Designing a minibinder for Collinsella intestinalis Sortase B

This site on Sortase B from Collinsella intestinalis mixes bulky tryptophans with charged side chains and exposed backbone. A binder has to cover the nonpolar surface while leaving the polar groups either a partner or access to water. All structures and binding effects here are computed predictions, and none is measured.

Target sequence: MGWITVSGTSIDLPVALPSKNKARDWYLDHDAWGKRSELGCPYLDVRCKERGAHLLVFGHRLGRSRHMFTELAGTHEQSTFDAIGNATWNSRAGSEVFEPVLSLVVDKDDALIQRFEFDSPSELRDWLTELLARSAAHTGNASDIALEARRALTLVTCAEARRGGRRRTLIVFATR

Starting binder, 63 residues with three helices: SERARNKAALRDLMLSISDDDLPKLYDILKEIAKRKGRPFVPHDYGQHSPAEVEEARRELAAQ

Mutations always refer to the binder, and each variant is built on and compared with the best design so far.

1. The first variant combines L25->I and L60->R. L25 rests on target W33, and L60 on target E38 and L39. The pair has no appreciable effect on predicted binding and is dropped. I25 only grazes W33, while R60 hydrogen-bonds to the E38 backbone but approaches the positive target R163, so gains and costs may cancel.

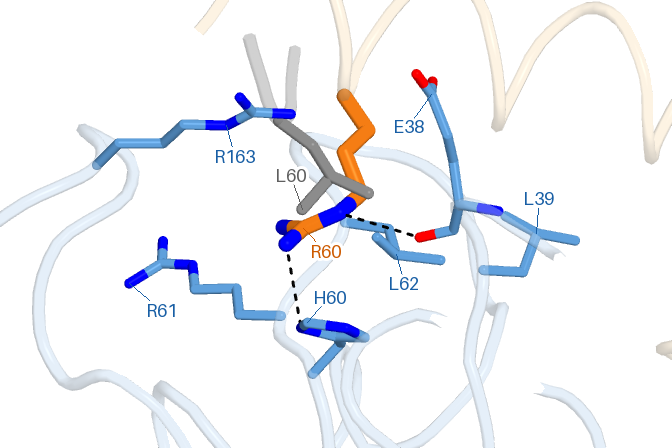
L60->R near target E38, L39 and R163, with the old side chain gray, the new one orange and target residues blue. Dashes in these pictures mark polar contacts in a single prediction; only those that persist from model to model count as bonds in the text.

2. D27->E in helix 2 accompanies D44->N in the following loop; the aspartates brush target K35 and H67, respectively. The predicted verdict is strongly detrimental. The binder can no longer be placed reliably, and such faint original contacts do not explain why.

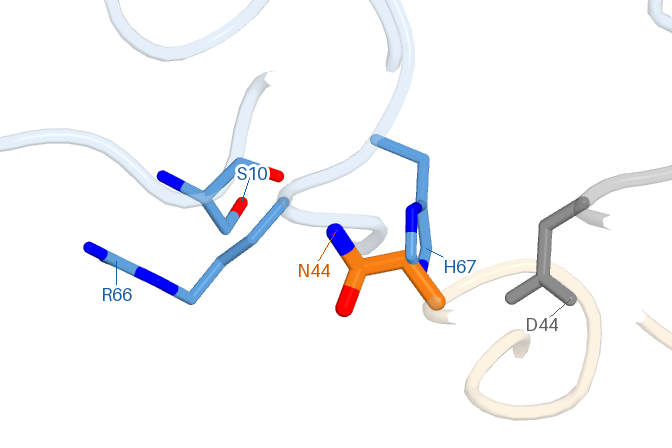
D44->N overlaid on the earlier pose, near target S10, R66 and H67.

3. K7->R is paired with D27->M. K7, in helix 1, hydrogen-bonds to the backbone of target D12, and D27 grazes target K35. There is reason to expect much weaker binding. No dependable pose emerges. This variant and the previous one both replace D27, which casts suspicion on that change without isolating it.

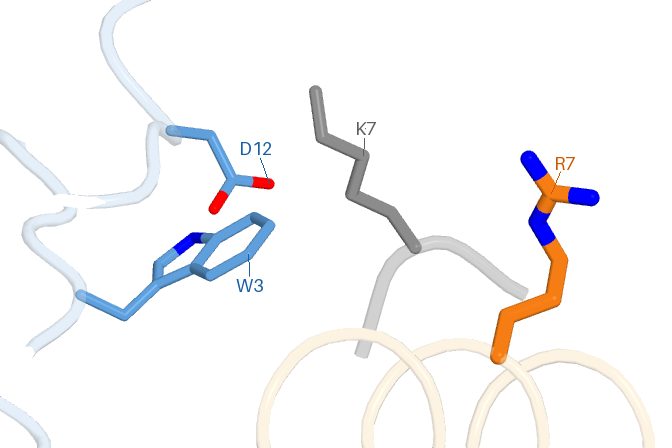
K7->R overlaid on the earlier pose, beside target W3 and D12.

4. K7->H alters the contact with target D12, and Y45->E replaces a loop tyrosine lying against target L13, P14, A32 and W33. Together they weaken predicted binding. The new pose is uncertain, but a carboxylate would plausibly be costly to strip of water on this nonpolar patch.

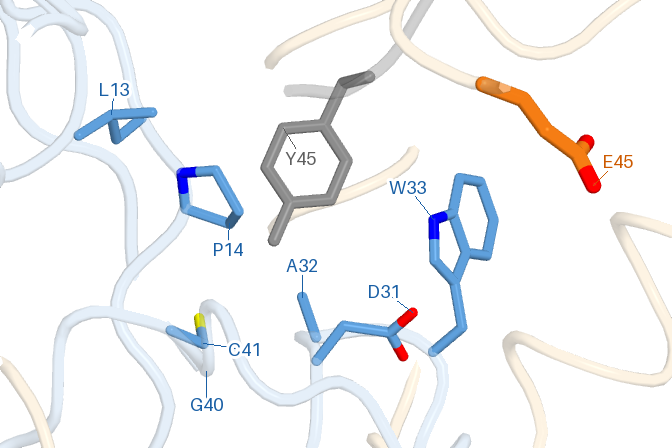
Y45->E overlaid on the earlier pose, among target L13, P14, A32 and W33.

5. A56->S and E59->V change helix 3, where A56 skims target L39 and L62, and E59 contacts target L62 and G63. The computed verdict is inconsequential, and neither is kept. The binder shifts: S56 hydrogen-bonds to target H60 and V59 meets target C158. Lost loop hydrogen bonds to target W33 and D31 may offset these gains.

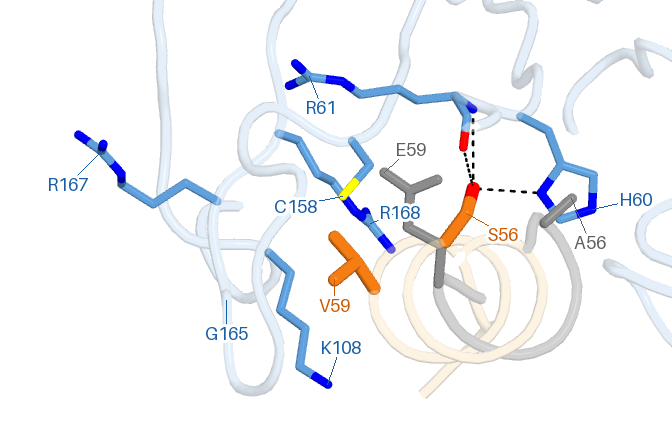
A56->S and E59->V near target H60, R61, C158 and R168, with the old binder overlaid on the new pose.

6. P23->N comes with E55->W. P23 lightly touches target W33 and K35, while E55 forms a salt bridge with target R64. Binding is expected to be much weaker. With no trustworthy pose, losing either the proline's rigidity or the charge pair remains a possible cause.

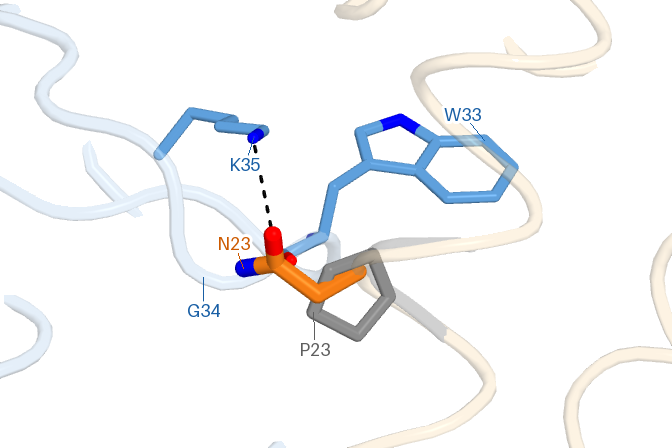
P23->N beside target W33, G34 and K35.

7. L22->V shortens a helix 2 residue touching target M1 and W33, and Y45->Q replaces the ring against target P14 and W33. The pair weakens modelled binding and leaves the placement unresolved. Glutamine is neutral, so lost nonpolar surface could explain both Y45 variants, although each carries a second mutation.

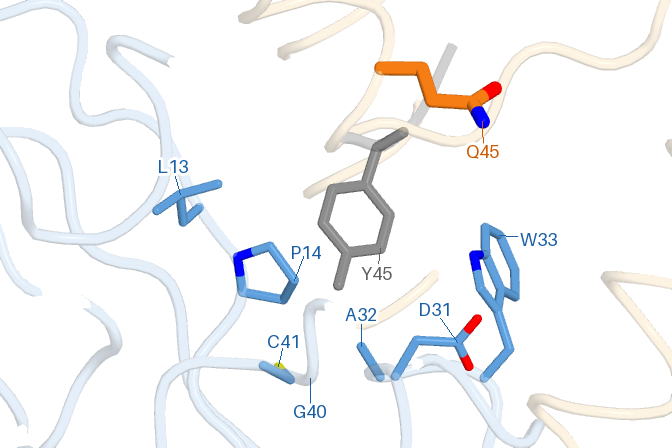
Y45->Q overlaid on the earlier pose, among target L13, P14, A32 and W33.

8. K7->R returns, with S18->A. K7 bonds to the backbone of target D12, and loop residue S18 grazes target R92. The predicted verdict is beneficial, making this the best design so far. R7 keeps the backbone bond and adds a salt bridge to D12, while A18 remains peripheral and binder H48 gains a hydrogen bond to target H67. Arginine's broad guanidinium group probably helps by engaging backbone and carboxylate together. This also points toward D27->M as the problem in variant 3.

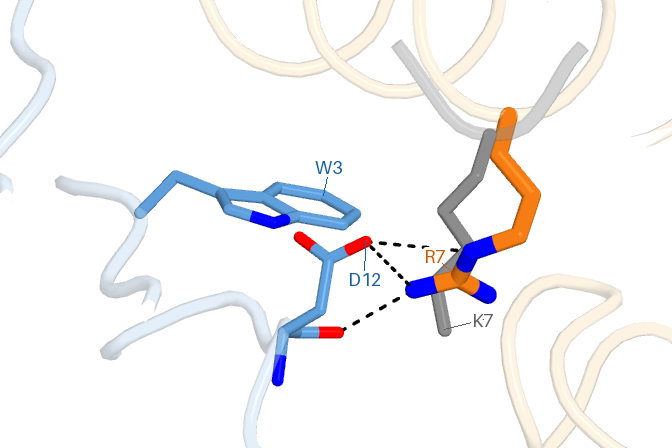
K7->R beside target W3 and D12.

9. R7->I and H48->F put nonpolar side chains in place of those hydrogen-bonding to target D12 and H67. There is reason to expect weaker binding. I7 hardly reaches D12, and F48 lies against H67 without a hydrogen bond, suggesting that nonpolar contact cannot replace these polar links.

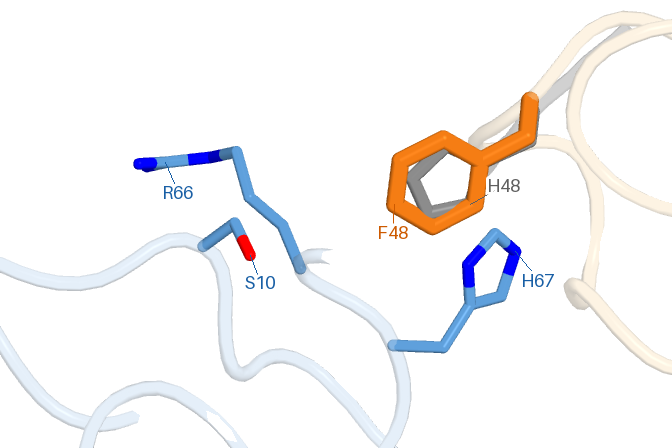
H48->F near target S10, R66 and H67.

10. A4->E joins R7->I in helix 1. A4 has no persistent target contact, whereas R7 pairs with target D12. The mutations greatly weaken predicted binding. E4 finds no partner and I7 merely brushes D12. Losing the salt bridge probably hurts again, but the contacts do not explain the larger drop.

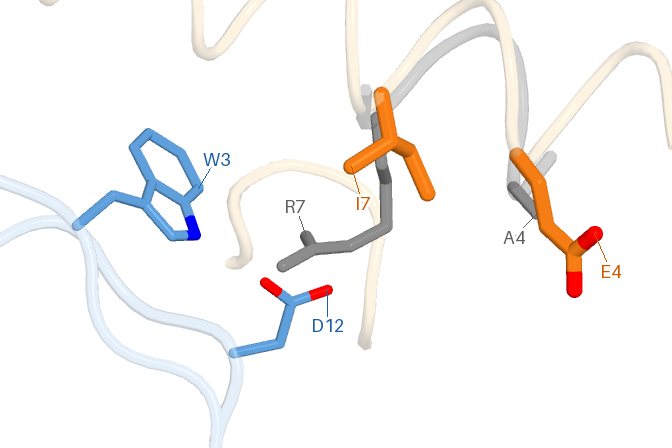
R7->I and A4->E with target W3 and D12.

11. R7->N changes the partner of target D12, and Q63->E changes the terminal residue, loosely touching target R163 and its surroundings. The computed verdict is detrimental. N7 still hydrogen-bonds to D12 and E63 lies against R163, but binder Y45 loses contact with target W3 and W33. A neutral hydrogen bond seems a poor substitute for the charge pair.

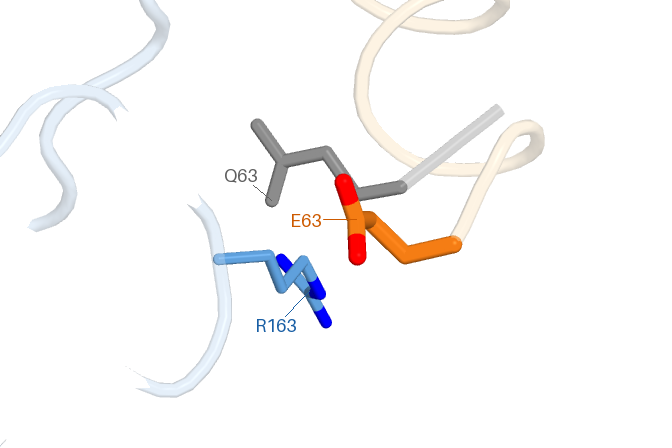
Q63->E beside target R163, with the old binder overlaid on the new pose.

12. D19->M is combined with A51->E. D19, starting helix 2, bonds to the backbone of target M1 and forms a salt bridge with target R92; A51 has no lasting target contact. Binding is expected to be much stronger, and this becomes the best design so far. The pose shifts, with M19 settling against target M1 and A16 and binder L22 also meeting M1. Added nonpolar burial plausibly outweighs several lost polar contacts. E51 stays off the interface, though an indirect contribution is possible.

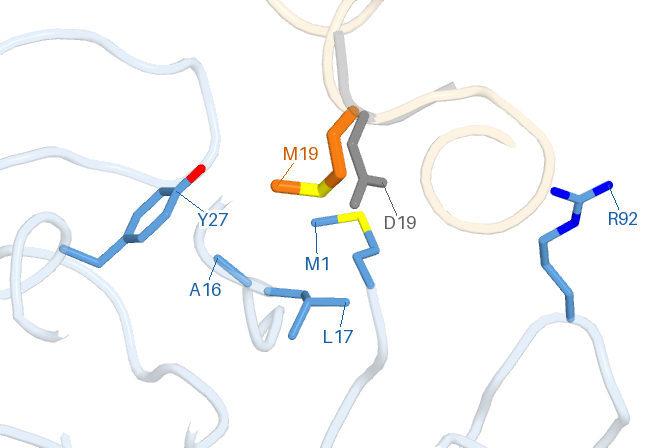
D19->M among target M1, A16, L17, Y27 and R92.

13. L22->I and Y26->K alter helix 2, where L22 contacts target M1 and W33, and Y26 contacts target W33 and K35. They sharply weaken predicted binding. Both new residues still reach W33, but the K35 contact disappears and binder R7 loses its bond to the target D12 backbone. Trading an aromatic ring for a positive charge near K35 may be responsible, as may isoleucine's branching within the helix.

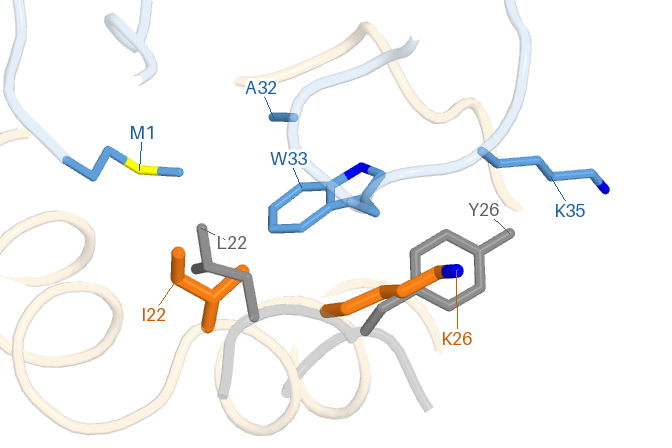
L22->I and Y26->K near target M1, A32, W33 and K35.

14. R11->Q and M14->I change helix 1. R11 lies on target W3 and N90, and M14 spans target M1, W3 and W33. The modelled verdict is detrimental. The tryptophan contacts survive, but Q11 loses N90 and I14 loses M1, suggesting that reach matters here.

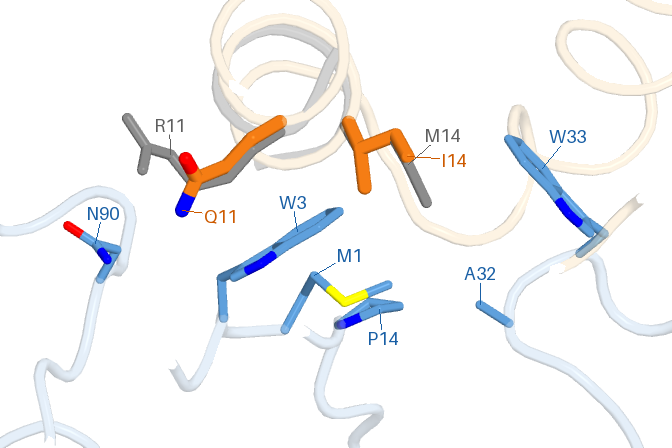
R11->Q and M14->I near target M1, W3, W33 and N90.

15. M14->D and L29->T replace two residues resting on target W33, with M14 also touching target M1 and W3. There is reason to expect far weaker binding. No reliable arrangement is found. Short polar side chains probably cover the tryptophans poorly and may also destabilize the helices.

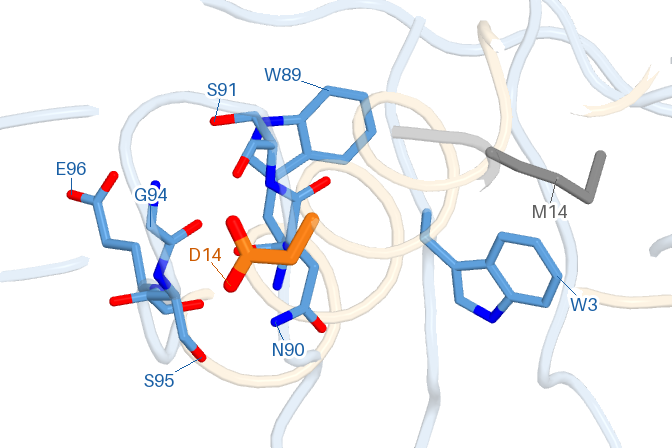
M14->D overlaid on the earlier pose, with target W3, W89, N90 and S91.

16. R7->G and R11->E replace the arginines contacting target D12 and target W3 and N90, respectively. They greatly weaken computed binding, leaving no credible pose. Helix 1 becomes more negative near D12, which may repel it, and glycine may loosen the helix.

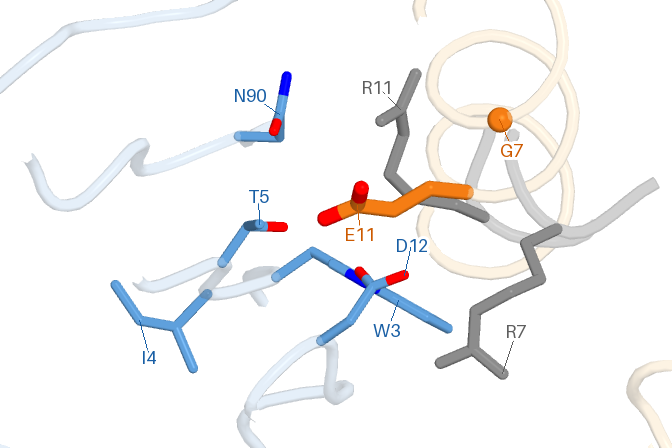
R7->G and R11->E overlaid on the earlier pose, near target W3, D12 and N90.

17. M14->Y comes with P23->V. M14 bridges target M1, W3 and W33, while P23 skims W33. The predicted verdict is inconsequential, so neither is retained. Y14 keeps M1 and W3 and exchanges W33 for target P14; V23 remains marginal. Position 14 apparently tolerates another long, largely nonpolar side chain, and proline seems dispensable at 23.

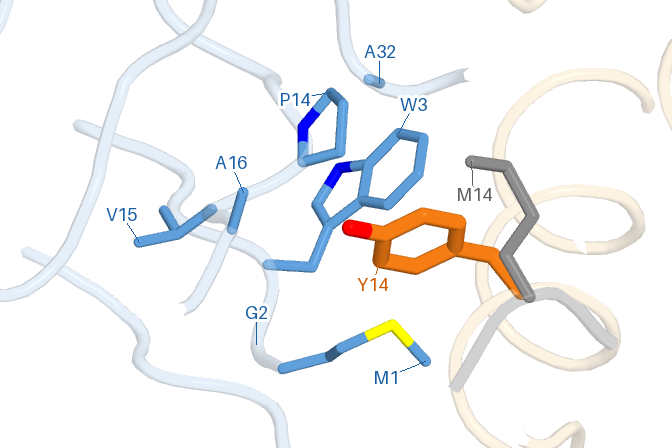
M14->Y among target M1, W3 and P14.

18. L15->M is paired with Y45->M. L15 nestles among target M1, G2, W3, N90 and S91, and Y45 covers target W3, P14 and W33. Binding is expected to be much weaker. In a shifted pose, M15 only grazes N90 and M45 bonds to W33 through its own backbone. Both replacements are nonpolar, so shape probably matters as well as hydrophobicity.

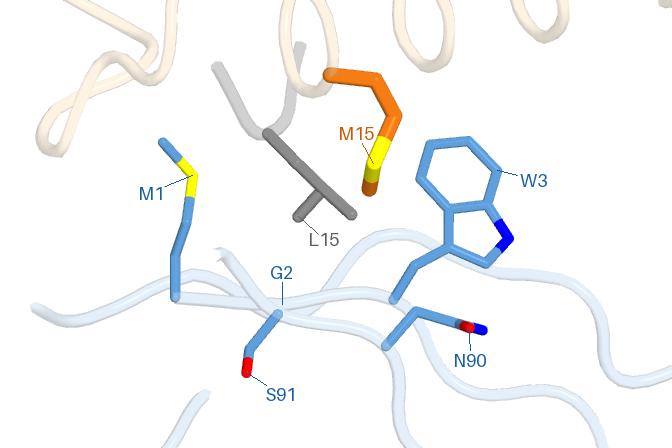
L15->M among target M1, G2, W3, N90 and S91.

The best design overall is variant 12, carrying K7->R, S18->A, D19->M and A51->E. It is predicted to bind far better than the starting design, with a confidently modelled interface.

Final sequence: SERARNRAALRDLMLSIAMDDLPKLYDILKEIAKRKGRPFVPHDYGQHSPEEVEEARRELAAQ

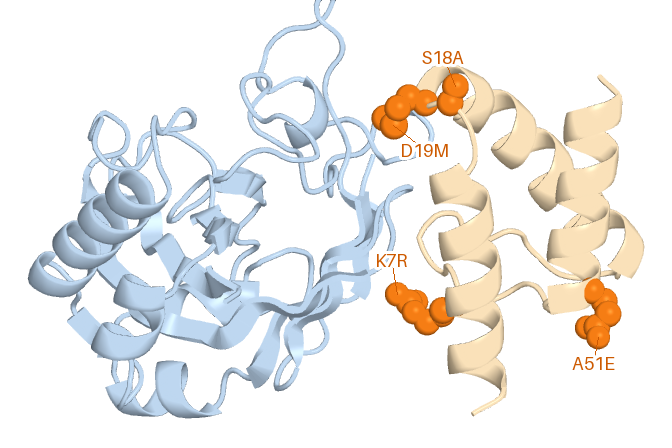
The final complex, with the target pale blue, the binder pale orange and side chains that differ from the start as orange spheres.

The predictions favor a binder that covers target M1, W3 and W33 with well-fitted nonpolar side chains. Binder L22, L25, Y26 and L29 gather around W33, L15 fits beside W3, and M14 and Y45 span both tryptophans. Position 14 appears to need length, with methionine or tyrosine acceptable, and methionine is favored over aspartate at 19, beside target M1 and A16. At the polar edge, the preferred residues are arginine at 7, pairing with target D12, and arginine at 11, reaching across target W3 to N90.

The predictions argue against uncharged residues at binder position 7, shorter polar residues at 14 or 45, and giving up the aromatic rings at 26 and 45. They also advise caution in replacing L15 or D27. Because every variant carries two mutations, these preferences for individual positions remain inferences.